Mutating a minibinder against a cyanobacterial protein

The surface this binder covers is mostly helical: a long strip of leucines and valines bordered by charged side chains, with methionines and an aromatic loop alongside. It belongs to a transferase hexapeptide repeat containing protein from Cyanophyceae, and the sequence here may be just one domain.

Target: MSEQELVARVAELEEKLDTTLKVVSKLVSALDSMRRGDPKFIFEMDLVKHSLCEAGYFENKPLEE

The binder has 83 residues and three helices.

Starting binder: MSWVDIIKIMAKELFKSLRSDVSVDNPELQKLIDSLVDVLEEAADDIVDAFESGRDDIDFEEEFEERKKVFKEKKKELKKIVE

This is the structural model for those sequences.
């Protein structure tokens, strides 16, 4: 792997890791809302699904639609 | 199946896919990548565990902010590899 290829790969990895951090943040927010009994957690779960699909990790299939 | 069970499944699939996606041939880079993924996975696992244990004395957002600080510090090591 050339130096230029390494730099490009690291930038790509950094982006994927940052995206994952944002998804985990949304999961944490959903758990917090759930604990408080705030129904917005349903919306927050939908945001997690959208984020996973947008990132290309997998087709997010929630329990029901 | 509960809502937290759905979160656990989503997190498991997320980290499985992420580890596959960030696989590299360089062992030293791979170690650093694995440690970064571990920080995120541990944070998610610890907060799910706190939720399931019925803990109301932990601010989940504050706890995750501390984990984000650890993540960002370790991420600086990625920058050093290319400099």
């Amino acid at each position: 792997m050339s130096e230029q290829e390494l730099v490009a790969r690291v930038a790509e990895l950094e982006e994927k890791l940052d995206t994952t951090l944002k998804v985990v943040s949304k999961l944490v927010s959903a758990l917090d809302s759930m604990r408080r009994g705030d129904p917005k957690f349903i919306f927050e779960m939908d945001l997690v699904k959208h984020s996973l699909c947008e990132a290309g990790y997998f087709e997010n299939k929630p329990l029901e639609e | 199946m509960s809502w937290v069970d759905i979160i656990k499944i989503m997190a498991k699939e997320l980290f499985k896919s992420l580890r596959s996606d960030v696989s590299v041939d360089n062992p030293e880079l791979q170690k650093l990548i694995d440690s970064l993924v571990d920080v995120l996975e541990e944070a998610a696992d610890d907060i799910v565990d706190a939720f399931e244990s019925g803990r109301d004395d932990i601010d989940f957002e504050e706890e995750f902010e501390e984990r984000k600080k650890v993540f960002k510090e370790k991420k600086k090591e990625l920058k050093k590899i290319v400099e």

All structures and binding outcomes here are computed, and none comes from a laboratory measurement. Each variant is compared with the parent, meaning the best design so far. Residues are the binder's unless marked as the target's.

Is M10->F harmful or helpful? Prediction: neither, apparently. In the first helix, M10 lies against target V48, K49 and L52. Phenylalanine keeps those neighbors and also reaches target L27, M45 and F58, while L29 loses contact with target V10. The wider reach brings no clear benefit, so methionine stays.

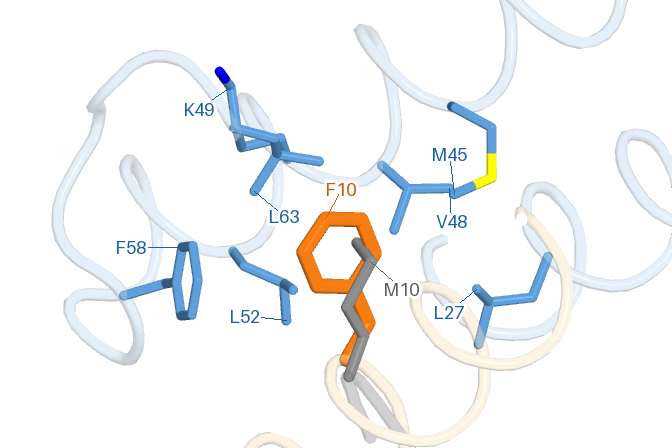
M10->F near target M45, V48, K49, L52 and F58, with the old side chain gray, the new one orange and target residues blue. Here and below, any dashes link polar atoms that lie close in one sampled model; the text follows the consensus of the predictions, so the two can differ.

Is the I33->N variant likely to gain or lose affinity? Prediction: likely to lose it. I33, in the second helix, rests on target L13, whereas asparagine only grazes target L13 and L17. Several first-helix contacts also change. A polar amide is probably a poor partner for these leucines, and isoleucine is kept.

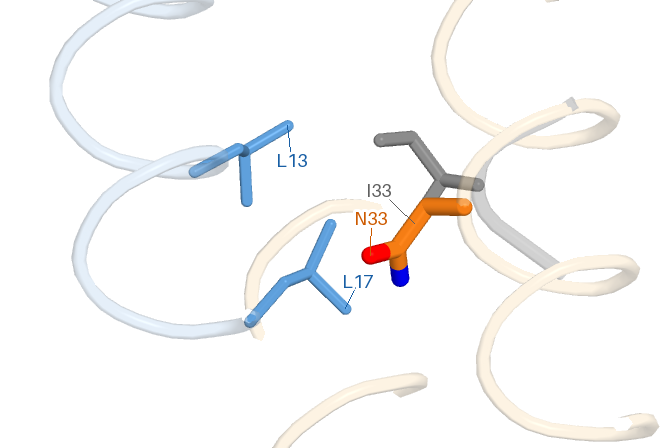
I33->N beside target L13 and L17.

Does E13->I give better affinity than the parent has? Prediction: yes, better affinity. E13, in the first helix, touches target F58, while isoleucine contacts both Y57 and F58 in that target loop. Elsewhere, D21 gains a hydrogen bond to target Y57, M10 reaches target M45 and F15 meets target V24. A nonpolar side chain plausibly suits the aromatic rings better than a carboxylate does. This variant becomes the parent.

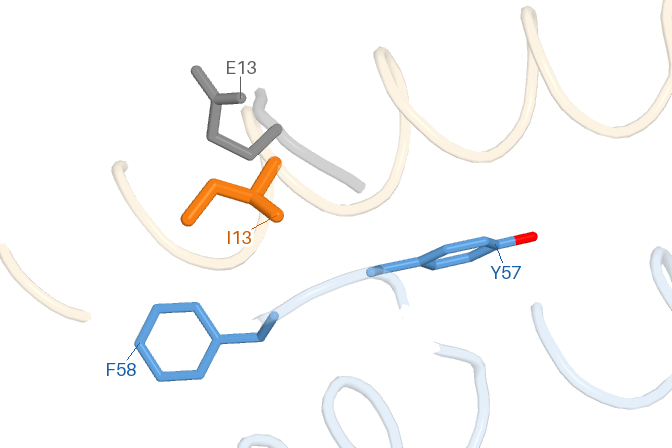
E13->I beside target Y57 and F58.

How does F51->A compare with the parent? Prediction: it probably underperforms by a wide margin. From the second helix, F51 spans target L31, M34 and R35. Alanine retains only a glancing contact with target L31, the binder shifts on the target, and some first-helix contacts disappear. The ring seems to anchor this end of the interface, and it stays.

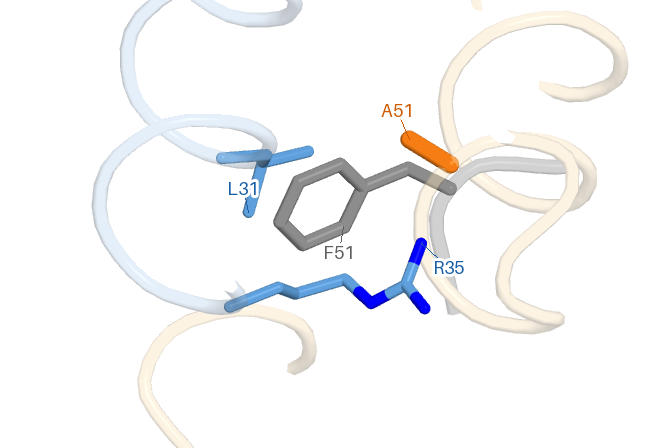
F51->A near target L31 and R35, with the old binder overlaid on the new pose.

Is binding lost with L29->R? Prediction: yes, binding declines sharply. L29, early in the second helix, sits against target V10. Arginine instead touches target L6 and hydrogen bonds to the backbone of target M1 and S2, and L78 also loses its hold on target V10. Bonds to a possibly mobile chain end may be poor compensation for lost hydrophobic packing. Leucine is retained.

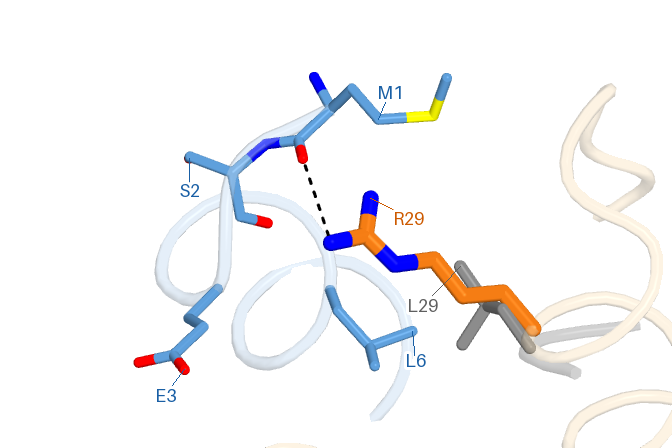
L29->R near target M1, S2, E3 and L6, with the old binder overlaid on the new pose.

Would L40->F be a gain or a loss for binding? Prediction: a large loss. L40, midway along the second helix, meets target T20 and L21. Phenylalanine keeps both and adds target L17 and V24, so the contacts alone do not explain the drop. The rigid ring may crowd a space that leucine already fills. The parent is unchanged.

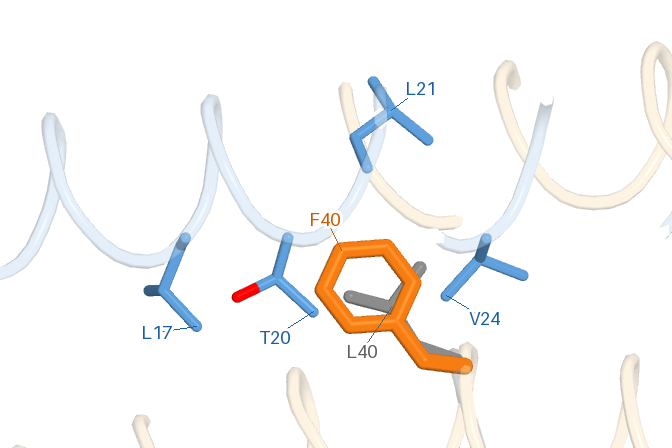
L40->F among target L17, T20, L21 and V24.

Is E61->H harmful or helpful? Prediction: helpful, apparently. In the third helix, E61 puts a negative charge close to the equally negative target D32. Histidine hydrogen bonds to that aspartate and also touches target S29. The gain probably comes from exchanging repulsion for a favorable polar contact. H61 joins I13 in the new parent.

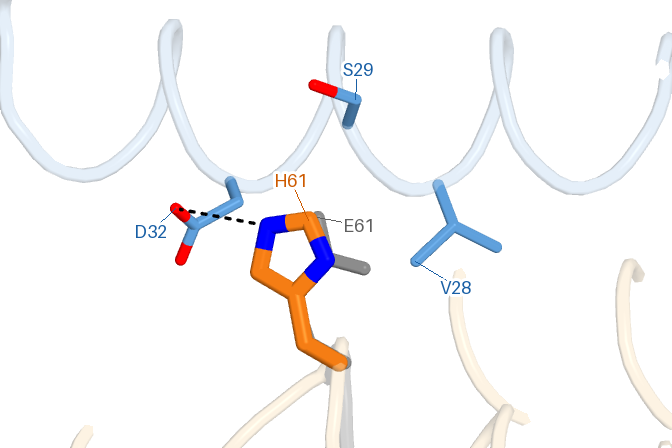
E61->H near target V28, S29 and D32.

Is the A44->F variant likely to gain or lose affinity? Prediction: likely neither, as affinity probably holds. A44, in the second helix, hardly reaches target V24, while phenylalanine covers target V24, L27 and L31. Meanwhile M10 loses target K49, and K75 loses its salt bridge to target E14. These gains and losses may cancel, and alanine stays.

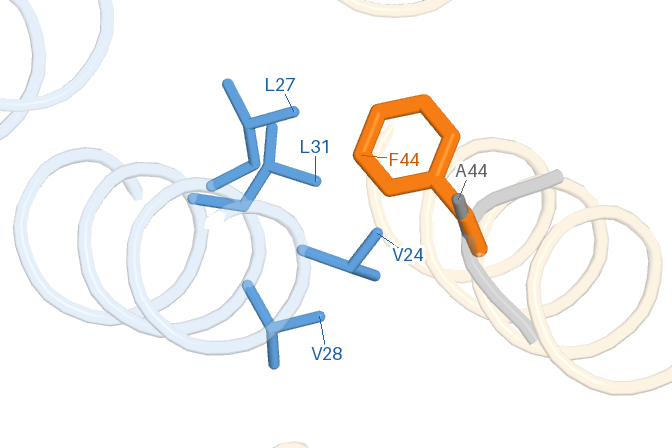
A44->F facing target V24, L27, V28 and L31.

Does V48->A give better affinity than the parent has? Prediction: no, far poorer affinity. At this second-helix position, valine and alanine alike only brush target L31, so the contacts offer no explanation. Valine may support the binder's own fold, though that is a guess. It is kept.

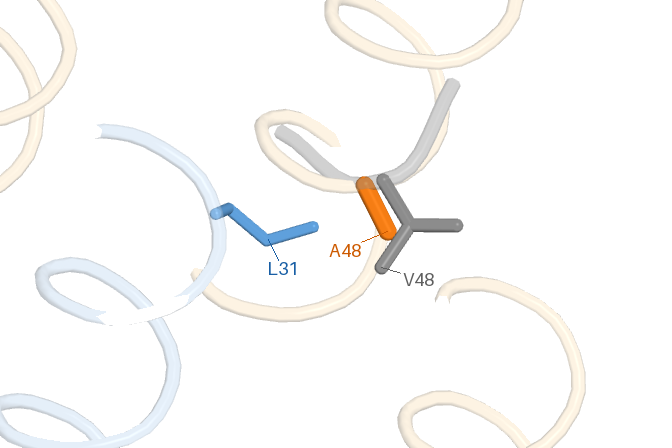
V48->A near target L31.

How does I13->E fare against the parent? Prediction: it probably underperforms. Restoring the original glutamate gives up the packing against target Y57 and F58 and leaves no lasting contact in its place. The hydrogen bond from D21 to target Y57 goes too. This supports the idea that the aromatic loop prefers a nonpolar neighbor, and I13 remains.

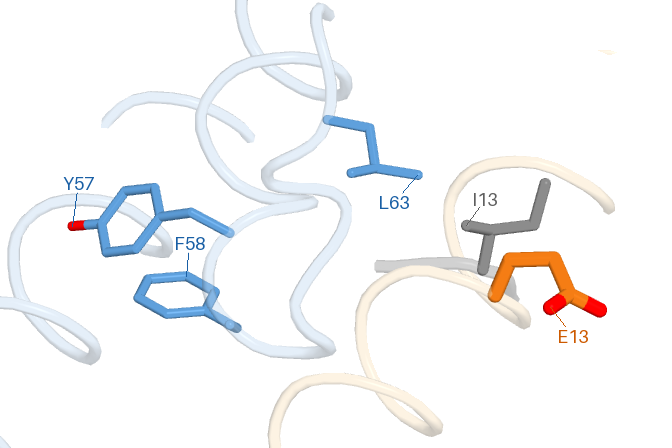
I13->E near target Y57, F58 and L63.

Is binding lost with I33->Y? Prediction: yes, binding declines. Tyrosine keeps isoleucine's contact with target L13 and adds target L17, and L29 gains packing nearby. Farther away, D21 parts from target Y57 and K75 loses its salt bridge to target E14. Since asparagine also falls short, the site seems to favor a nonpolar side chain of moderate size. Isoleucine stays.

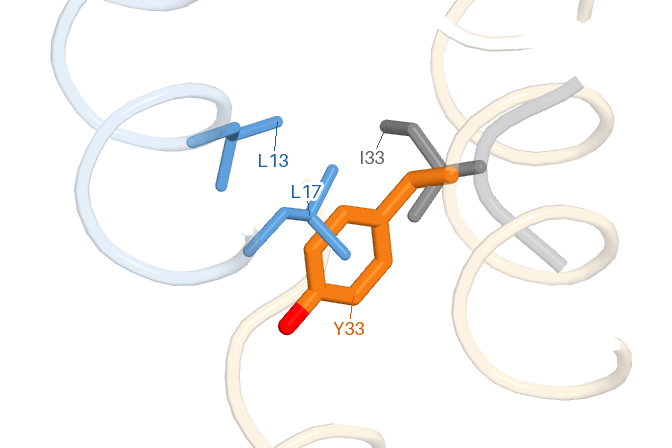
I33->Y beside target L13 and L17.

Would K75->R be a gain or a loss for binding? Prediction: neither one. From the third helix, K75 forms salt bridges with target E14 and D18. Arginine pairs only with target D18, and I13 slips off target Y57. Keeping a positive charge by this acidic patch may be enough. The parent retains lysine.

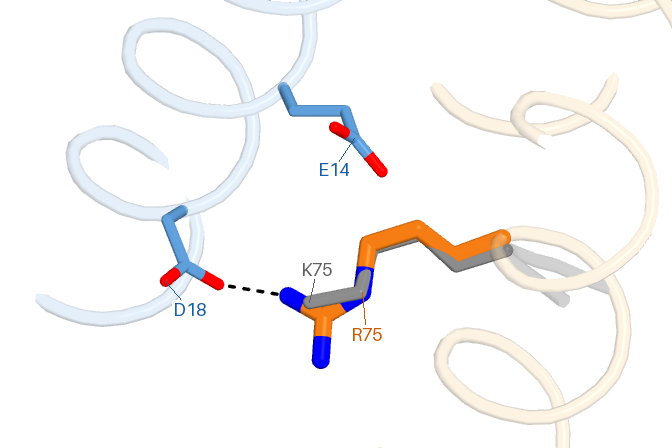
K75->R opposite target E14 and D18.

Is I9->V harmful or helpful? Prediction: neither, apparently. I9, in the first helix, just skims target L63, and the shorter valine has no consistent partner on the target. There seems to be little to lose at this edge of the interface. The mutation is not carried forward.

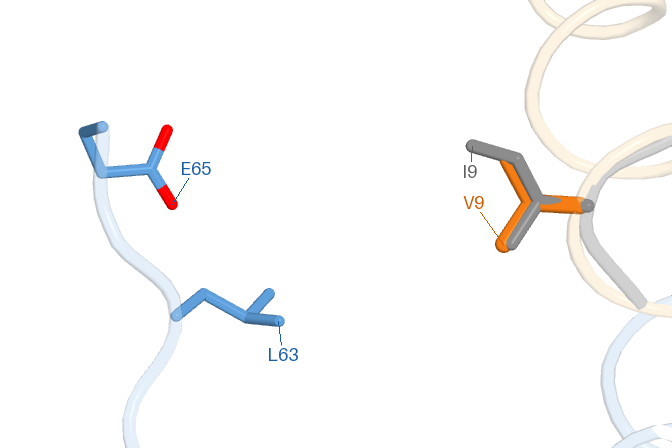
I9->V near target L63 and E65.

Is the I7->K variant likely to gain or lose affinity? Prediction: likely to lose a great deal. I7, in the first helix, nestles against target L31 and M45, while lysine settles on no target residue. Its neighbors rearrange: W3 leaves target F41 for target L27 and L31, and M10 loses target M45 and V48. A charge is probably too costly to bury in this hydrophobic patch, so isoleucine stays.

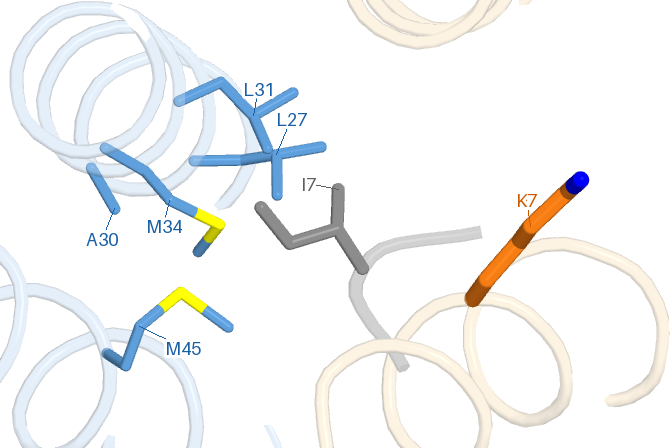
I7->K near target L27, L31, M34 and M45.

Does F60->E give better affinity than the parent has? Prediction: no, much poorer affinity. F60, in the third helix, lies across target L31, D32 and R35. Glutamate trades all that packing for a salt bridge with target R35, and I6 and D21 also lose contacts. The ion pair apparently cannot replace the ring, and nearby target D32 may repel the new charge. Phenylalanine is kept.

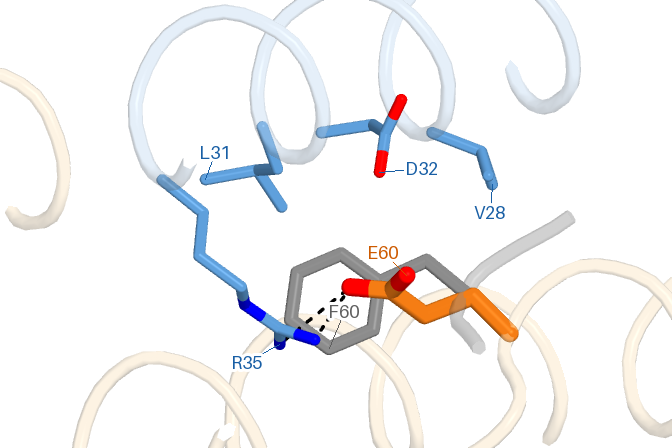
F60->E beside target V28, L31, D32 and R35.

How does L78->Y compare with the parent? Prediction: it probably does worse. Late in the third helix, L78 touches target V10 and E14. Tyrosine keeps both contacts and adds a hydrogen bond to the backbone of target V10, which leaves the decline unexplained. The larger ring may simply fit less comfortably. Leucine remains.

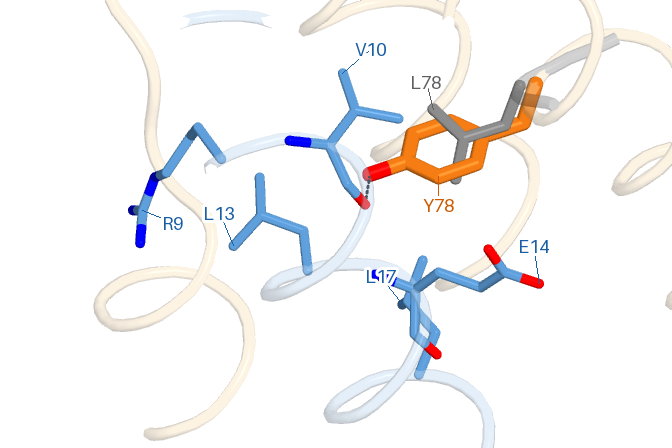
L78->Y near target V10, L13 and E14.

Is binding lost with S23->K? Prediction: no, it is preserved. S23, in the loop after the first helix, hydrogen bonds through its backbone to target R9, and lysine does the same. That probably explains why the side chain matters little here. Serine stays.

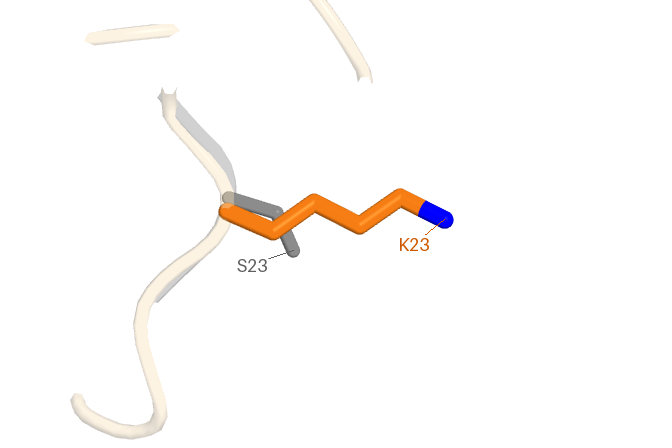
S23->K, with no target residue close enough to be drawn.

The best design overall is E13->I/E61->H. It is predicted to bind far better than the starting binder, and its interface is modelled with confidence.

Final binder: MSWVDIIKIMAKILFKSLRSDVSVDNPELQKLIDSLVDVLEEAADDIVDAFESGRDDIDFHEEFEERKKVFKEKKKELKKIVE

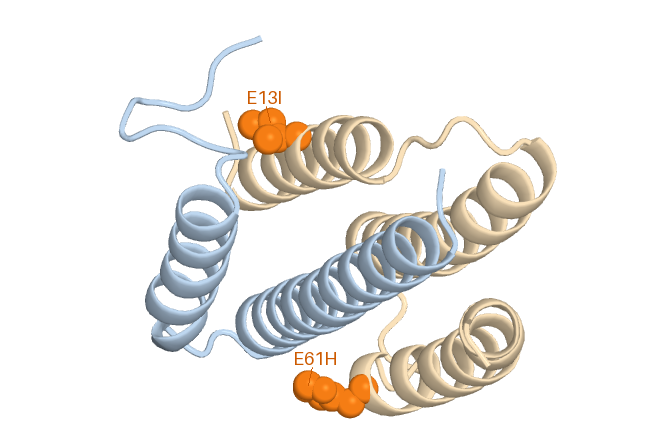
The final complex, with the target pale blue, the binder pale orange and the side chains from E13->I/E61->H as orange spheres.

Against this target, the predictions favor a long, well-fitted hydrophobic face. At one end, they favor the aromatic F51 and F60 over target L31 and R35, with a nonpolar I7 against target L31 and M45. Along the target's long helix, they favor medium-sized aliphatic residues at L29, I33, L40 and L78. V48 is also worth keeping, despite its slight contact.

Around that face, they favor a nonpolar residue at position 13 beside target Y57 and F58, and a hydrogen-bonding partner such as histidine at 61 beside target D32. Either lysine or arginine serves at 75, near target D18, and positions 9, 10, 23 and 44 tolerate the mutations tried without improving. The changes to avoid are glutamate at 13 or 61, polar or charged groups in the hydrophobic face, alanine at 48 or 51, and aromatic rings at 33, 40 or 78, where added contacts come with weaker predicted binding.